Side-chain changes in a nanobody modelled against an ACT domain-containing protein

The target was an ACT domain-containing protein from a Saprospiraceae bacterium, and the sequence used may represent one domain of it. Its binding site comprised a short stretch of strand, the surrounding loops and a tryptophan in a helix.

Target sequence: MDKKIRLHQLNFPIGITQLPLTEPIPHWVFDSPFFQLVRTPDECSVVCAMEYFPDKLIVEPRWKGFYVEGPLDFSLTGILHQITSPLAKAAIPIFAISTFLTDYVLVREMDWGRAIEALGQAGMEVLD

Starting nanobody (VHH) sequence: EVQLVESGGGLVQPGGSLRLSCAASGFTSSRNGWAWFRQAPGKEREGVSGISGSGHSTYYADSVKGRFTISSDNAKNTVYLQMNSLRPEDTAVYYCARVGNTMEDNVWGEYALNWGKGTLVTVSS

Structure prediction before any mutation:
Amino acid sequence: MDKKIRLHQLNFPIGITQLPLTEPIPHWVFDSPFFQLVRTPDECSVVCAMEYFPDKLIVEPRWKGFYVEGPLDFSLTGILHQITSPLAKAAIPIFAISTFLTDYVLVREMDWGRAIEALGQAGMEVLD
Amino acid sequence: EVQLVESGGGLVQPGGSLRLSCAASGFTSSRNGWAWFRQAPGKEREGVSGISGSGHSTYYADSVKGRFTISSDNAKNTVYLQMNSLRPEDTAVYYCARVGNTMEDNVWGEYALNWGKGTLVTVSS
Repeated sequence: MDKKIRLHQLNFPIGITQLPLTEPIPHWVFDSPFFQLVRTPDECSVVCAMEYFPDKLIVEPRWKGFYVEGPLDFSLTGILHQITSPLAKAAIPIFAISTFLTDYVLVREMDWGRAIEALGQAGMEVLD
Repeated sequence: EVQLVESGGGLVQPGGSLRLSCAASGFTSSRNGWAWFRQAPGKEREGVSGISGSGHSTYYADSVKGRFTISSDNAKNTVYLQMNSLRPEDTAVYYCARVGNTMEDNVWGEYALNWGKGTLVTVSS
């Protein structure tokens, strides 16, 4: 069950913030090689590598991430559940991002050690 | 819709103190930061102080460092600005703003998600 899920660490810390709906998206978002931009009627949510946020913005907490070794077949079920269930049992907050190829899961940098331990106990190791 | 309501403004003599409060209602998150801005007559709005959602990071404009203290109470969705040793140049309308993050630069206005309606502080002898 759990032995087929391989996880890989992202090698950079991540920041998460909101930007105003009424303003153009700043260029620095698009400079990040890893970013997510989600706009809803209620918010503009932004994820990008921490180093790309302008120095004037203090962004906290810092996040660390990993992704499922993919590509994932759309017919697969329960992959994200298998990953997030042990983290939830450990009371570790997450931020999840699903892409065409795979799932990314972010945890706060302060929770990284506990997250790796919880995943390992569930039979999932996070590889470099 | 998020609404921000400031209170605690008024008339005070130089050297006096005031405590401003800003209560947020609507769909907010403990992840959000908060900032205070002020605008004196004939001047541009400027950043005064900011605090991160965690409360771990704070910012103060040079003109208020050592005199003003920002704090927050996430359980009450409220941010505070304690203003001590007030001077006539602190006279302004003070605005609360919700931000995604706190900032160290007085250009924060472009990153404000929501604004309060403001509360007037007058420092006069």

All structures and effects on binding described here came from computational prediction, and none from experiment. Residues are numbered sequentially along each chain, not by an antibody scheme.

In the starting design, N32 of CDR1 hydrogen-bonded to target Q18, and the CDR2 serines S52, S54 and S57 to target E60. In CDR3, N101 hydrogen-bonded to target T17 and, with T102, M103 and D105, lay along the target loop from K56 to V59. Binder Y111 packed against target L19, W28 and L57 and hydrogen-bonded to W28, while binder L113 covered target Q18, L19 and P20. This design was the first running best, and each candidate was built on and compared with the running best of the time.

1. The first candidate combined R31K, S52Y and N101L, and was predicted to bind far more weakly. Binder S52 and N101 had hydrogen-bonded to target E60 and T17 respectively, whereas R31 had only grazed the target. A bulky tyrosine and a nonpolar leucine may have disrupted those bonds, but the candidate could not be placed reliably enough to tell.

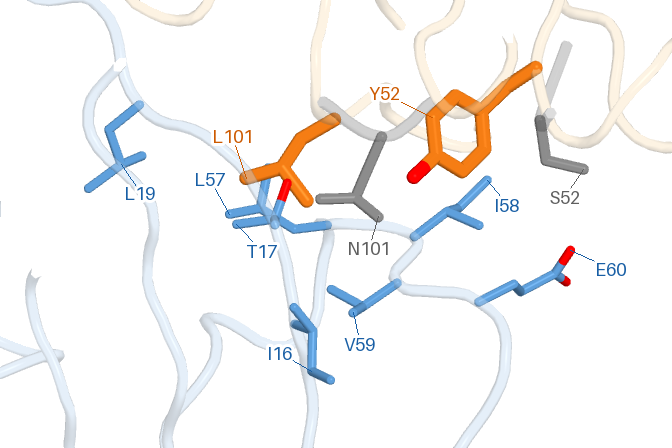
N101L and S52Y near target T17, I58, V59 and E60, with old side chains gray, new ones orange and target residues blue. Only one of the repeated predictions is pictured each time, with dashes for its possible hydrogen bonds; the text follows the consensus of the predictions, so the two can differ.

2. With S52K and S57G, computed binding went down. Binder K52 formed a salt bridge with target E60, but G57 had no hydroxyl to offer, and the unchanged S54 also lost its bond to E60. The charge pair apparently did not compensate for the serine network, and the starting design remained the running best.

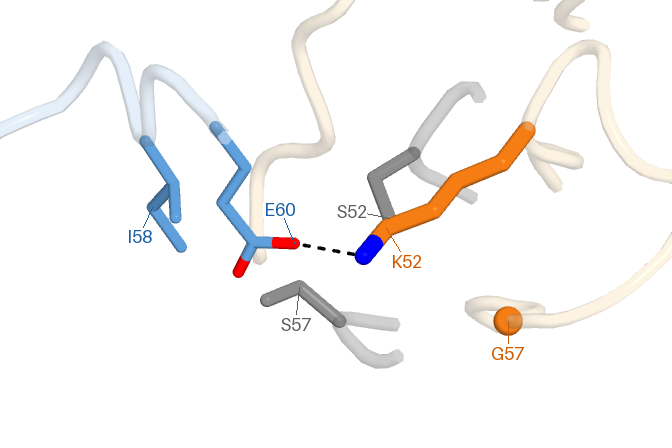
S52K and S57G beside target I58 and E60.

3. The CDR1 changes F27M and R31N were predicted to strengthen binding. Binder F27 had made no stable contact, whereas the more flexible M27 packed against target D42. Binder N31 gave up the arginine's marginal contact with target I94 and F95. The new packing was a plausible cause, although neither change was tested alone. Both entered the running best.

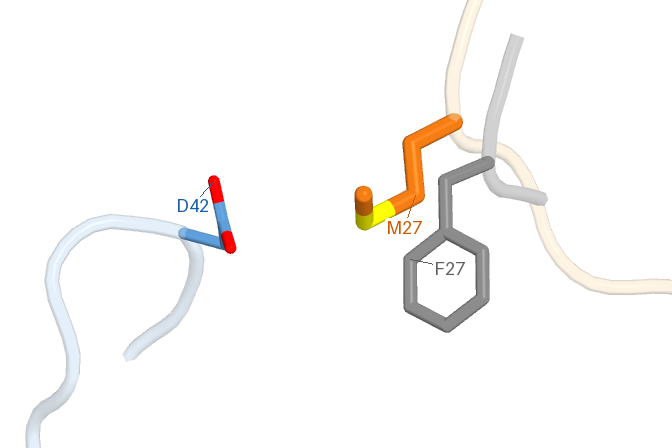
F27M beside target D42.

4. When D105A, Y111F and L113H were introduced, the modelled interface deteriorated sharply, and no dependable bound arrangement emerged. The changes shortened a side chain lying against target K56, removed the hydroxyl facing target W28 and put a polar ring where leucine had covered target Q18 to P20. Any of these could have contributed.

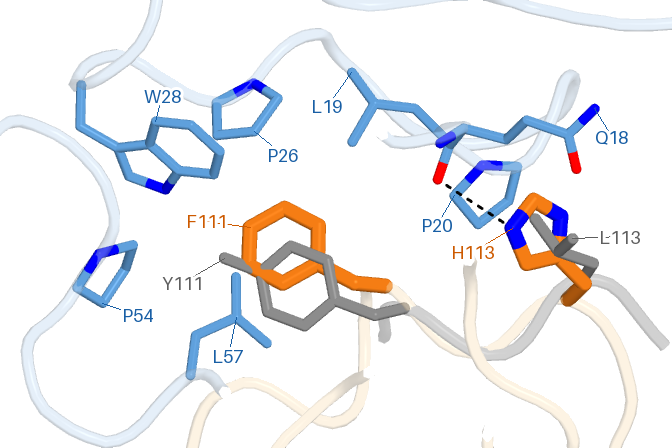
Y111F and L113H among target Q18, L19, P20, W28 and L57.

5. The candidate carrying T102I and D105E was predicted to bind more tightly. In the running best, binder T102 had rested on target V59; I102 packed against target I58 and restored a backbone hydrogen bond to it seen in the starting design. Binder E105 exchanged a backbone bond to target K56 for a salt bridge, while binder W108 lost contact with that lysine. Added nonpolar surface and a longer acidic side chain may both have suited this loop, and both were carried forward.

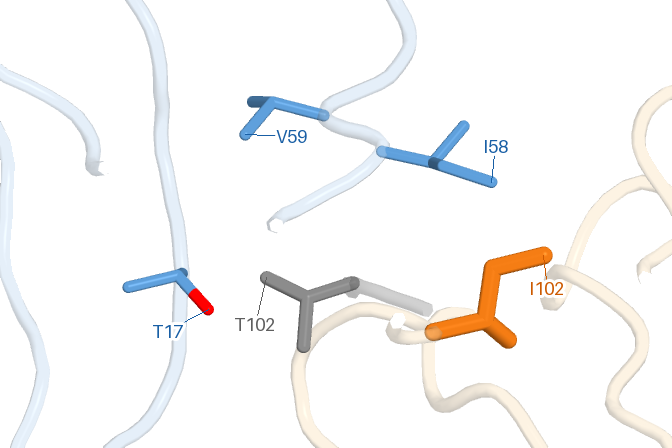
T102I near target T17, I58 and V59.

6. Together, S57L, I102W and M103I were predicted to diminish binding. Binder L57 touched target E60 but lacked the serine's hydrogen bond. Binder W102 bonded to target T17 and packed against target L57 and V59, while the backbone bond to target I58 passed to binder I103. Binder N101 also lost contact with target V59, suggesting that CDR3 had shifted along the target loop.

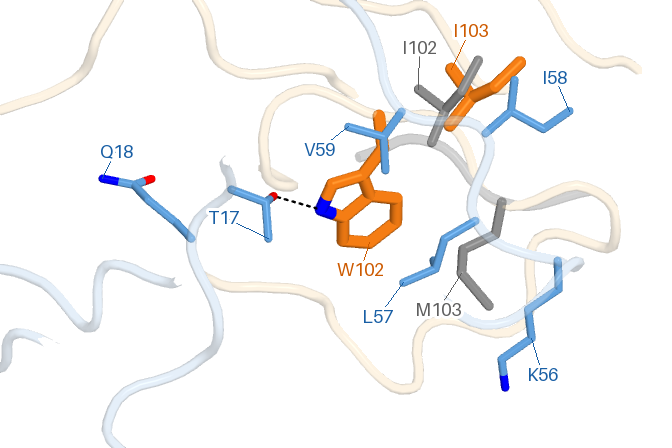
I102W and M103I beside target T17, Q18 and K56 to V59.

7. After S52N and L113K, computed binding fell steeply. The complex was too uncertain for new contacts to be assigned. Lysine would have brought a charge to the nonpolar target residues L19 and P20, and asparagine may not have reproduced the serine's bond to target E60.

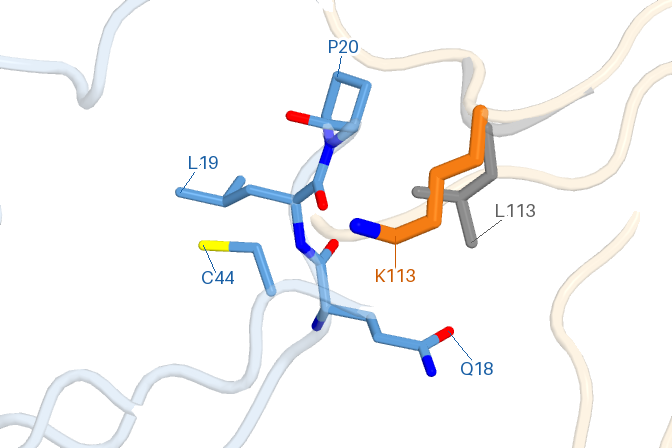
L113K, with the variant laid onto the earlier design's pose, near target Q18, L19, P20 and C44.

8. A candidate with M27H and Y111I was predicted to bind more weakly. Binder H27 lost the methionine's contact with target D42. Binder I111 only brushed target P20 and L57, probably being too short to replace the tyrosine's packing and its hydrogen bond to target W28.

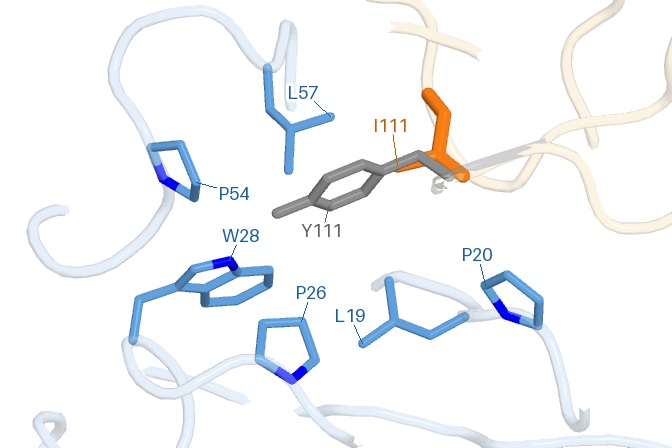
Y111I among target L19, P20, W28 and L57.

9. The changes S57T, E105Y and L113F were predicted to weaken binding greatly, leaving the nanobody without a reliable position. Tyrosine could not retain the salt bridge to target K56, and phenylalanine may have fitted poorly over target Q18 to P20. Threonine kept a hydroxyl, but whether it could still reach target E60 was unknown.

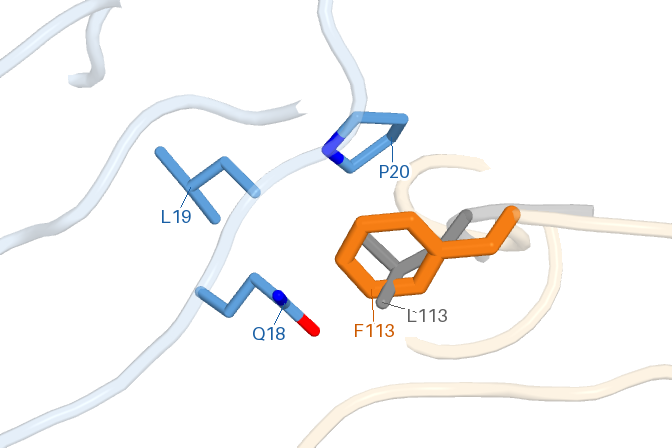
L113F against target Q18, L19 and P20.

10. With N32L, S52D and R98K, the modelled interface deteriorated severely. Binder N32 and R98 had both hydrogen-bonded to target Q18, which a leucine side chain cannot do, and D52 would have set a negative charge near target E60. These remained conjectures, since no trustworthy complex was obtained.

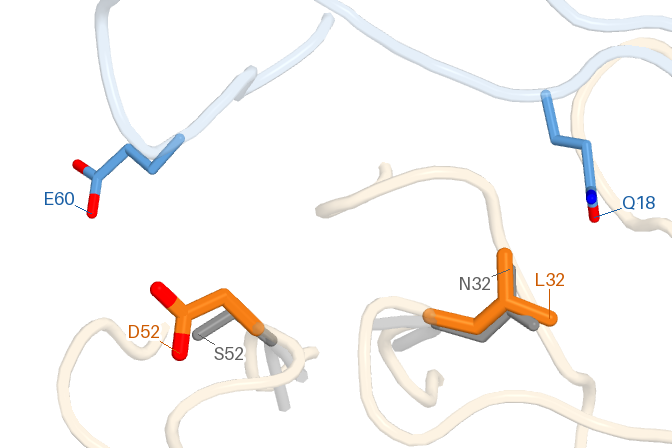
N32L and S52D with target Q18 and E60.

11. Combining N32Y, G100F and Y111F sent computed binding far down. Binder Y32 still bonded to target Q18, and F100 packed against target Q18 and P20, but binder F111 left target L19, W28 and L57 for P20. Binder M27, R98 and N101 also lost contacts, suggesting that the added rings had displaced the nanobody.

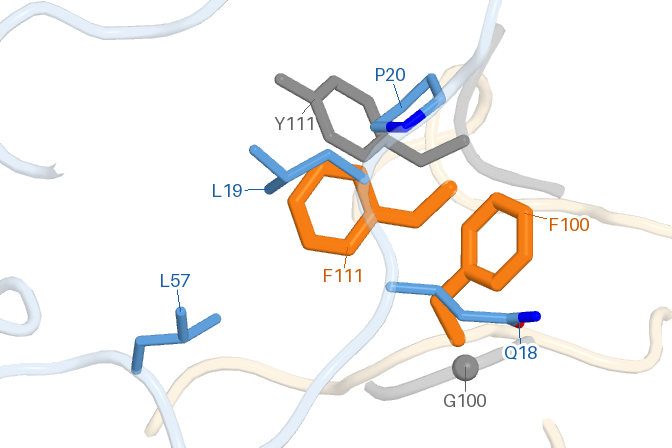
Y111F and G100F, with the old binder laid onto the new pose, near target Q18, L19, P20 and L57.

12. The pair S54F and Y111F was predicted to diminish binding greatly. Binder F54 traded the hydrogen bond to target E60 for packing against target P61, R108 and M110. Binder F111 still touched target L19 and W28 but lacked the bond to W28, and binder R98 lost its bond to target Q18. The extra packing seemed a poor substitute for these polar contacts.

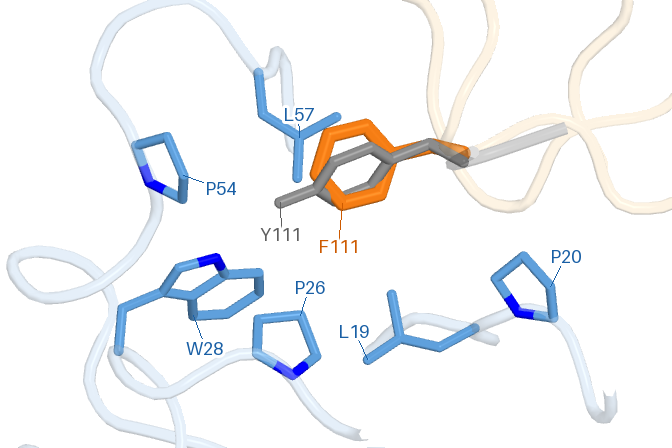
Y111F among target L19, P20, W28 and L57.

13. With M27R, E105Q and Y111W, the nanobody was predicted to bind more weakly. Binder R27 gained a salt bridge to target D42, but the neutral Q105 no longer held target K56. Binder W111 preserved the tyrosine's packing partners without its hydrogen bond to target W28. The losses may have outweighed the new charge pair.

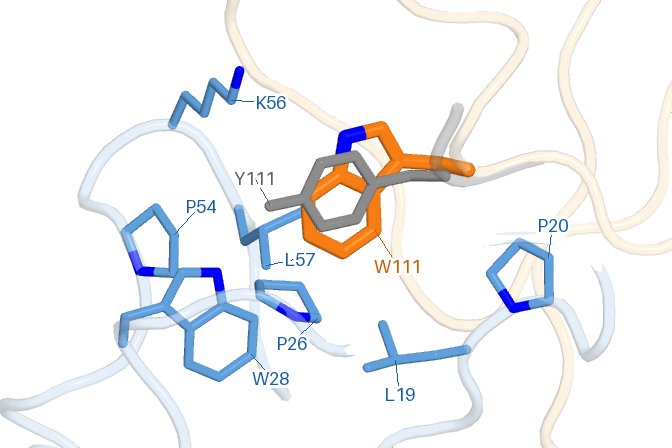
Y111W among target L19, W28, K56 and L57.

14. For N101L with A112R, computed binding dropped sharply. Binder L101 packed against target T17, L57 and V59 but forfeited the asparagine's hydrogen bonds to T17 and the target I58 backbone. Binder R112, like the alanine, scarcely reached target P20. Elsewhere, binder G100 gained a backbone bond to target T17, and binder R98 released target Q18. The lost polar contacts offered the likeliest explanation.

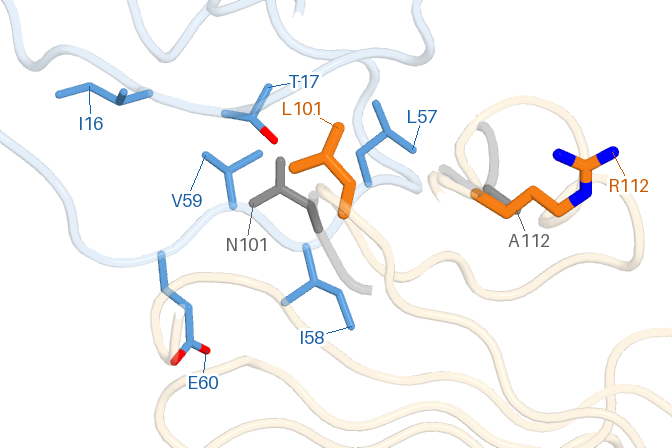
N101L and A112R, with target T17, L57, I58 and V59.

15. The changes S54D, E110Q and A112V were predicted to boost binding. The contacts did not readily explain this. Binder D54 replaced a hydrogen bond with a like charge near target E60, and binder Q110 and V112 stayed at the fringe, near target P20. Binder N101 gained packing against target I58, while binder Y111 lost it against target L57. All three changes joined the running best.

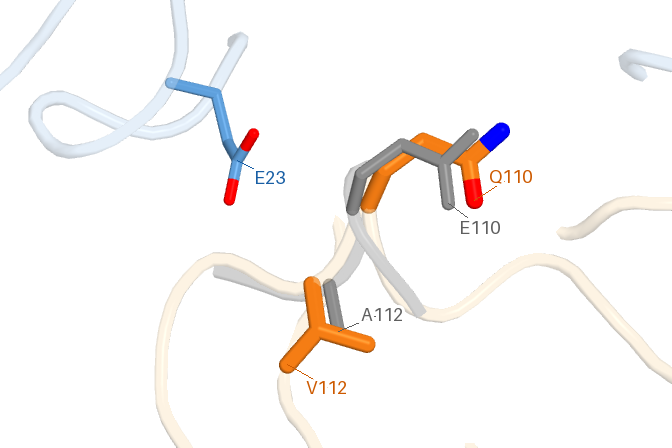
E110Q and A112V, with target E23.

16. On introducing N32S, E104M and E105D, the modelled interface deteriorated greatly. Binder S32 kept the bond to target Q18, and D105 formed a salt bridge with target K56, against which E105 had by then only packed. However, binder M104 lacked the glutamate's backbone bond to K56, and binder M103 lost contact with that lysine. Close alignment with the loop may have mattered more than charge pairing.

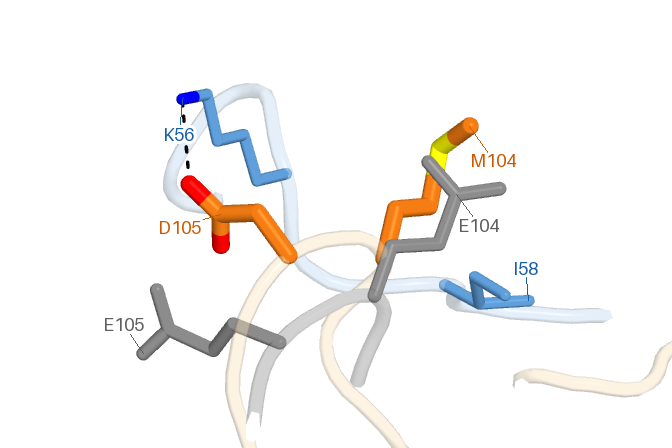
E104M and E105D beside target K56 and I58.

17. The candidate with G100A and L113I was predicted to bind far more weakly. Binder A100 packed against target T17 and Q18, which glycine had only grazed, and I113 kept the leucine's partners. Binder R98 lost its bond to target Q18, perhaps because the added methyl or the altered branching crowded that region.

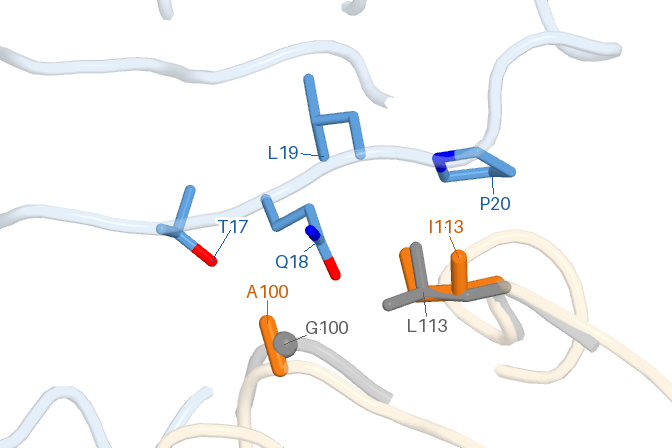
L113I and G100A against target T17 to P20.

Candidate 15 was the best design overall. It carried F27M, R31N, S54D, T102I, D105E, E110Q and A112V, and was predicted to bind far more tightly than the starting design, with a confidently modelled interface.

Final sequence: EVQLVESGGGLVQPGGSLRLSCAASGMTSSNNGWAWFRQAPGKEREGVSGISGDGHSTYYADSVKGRFTISSDNAKNTVYLQMNSLRPEDTAVYYCARVGNIMEENVWGQYVLNWGKGTLVTVSS

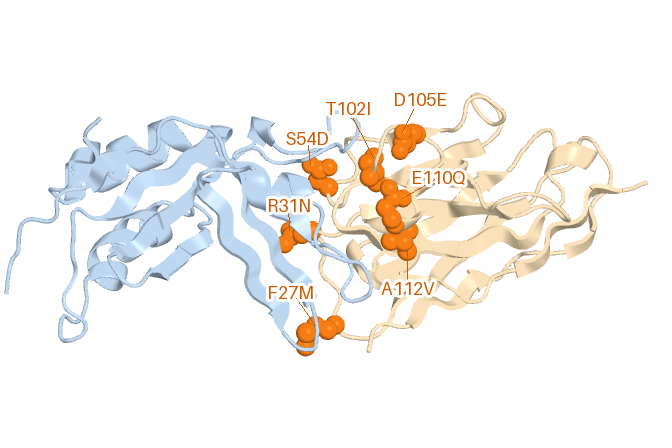
The final complex, with the target pale blue, the binder pale orange and side chains differing from the start as orange spheres.

Overall, the predictions favored a CDR3 that followed the target loop from K56 to V59, with backbone bonds from binder I102 and E104, packing from M103 and E105, and hydrogen bonds from the amide of N101. They favored tyrosine at binder position 111, offering both a ring and a hydroxyl near target L19 and W28, and leucine at 113. Around target Q18 they favored the binder's polar N32 and R98 with a small G100. Binder M27 and S57 supplied packing against target D42 and a hydroxyl for target E60, while position 54 tolerated aspartate.

The predictions disfavored candidates that replaced binder S52, Y111 or L113, enlarged G100 or traded hydrogen bonds for bulk, and a new salt bridge did not guarantee a gain. Because every candidate combined changes, these preferences remained inferences about individual positions.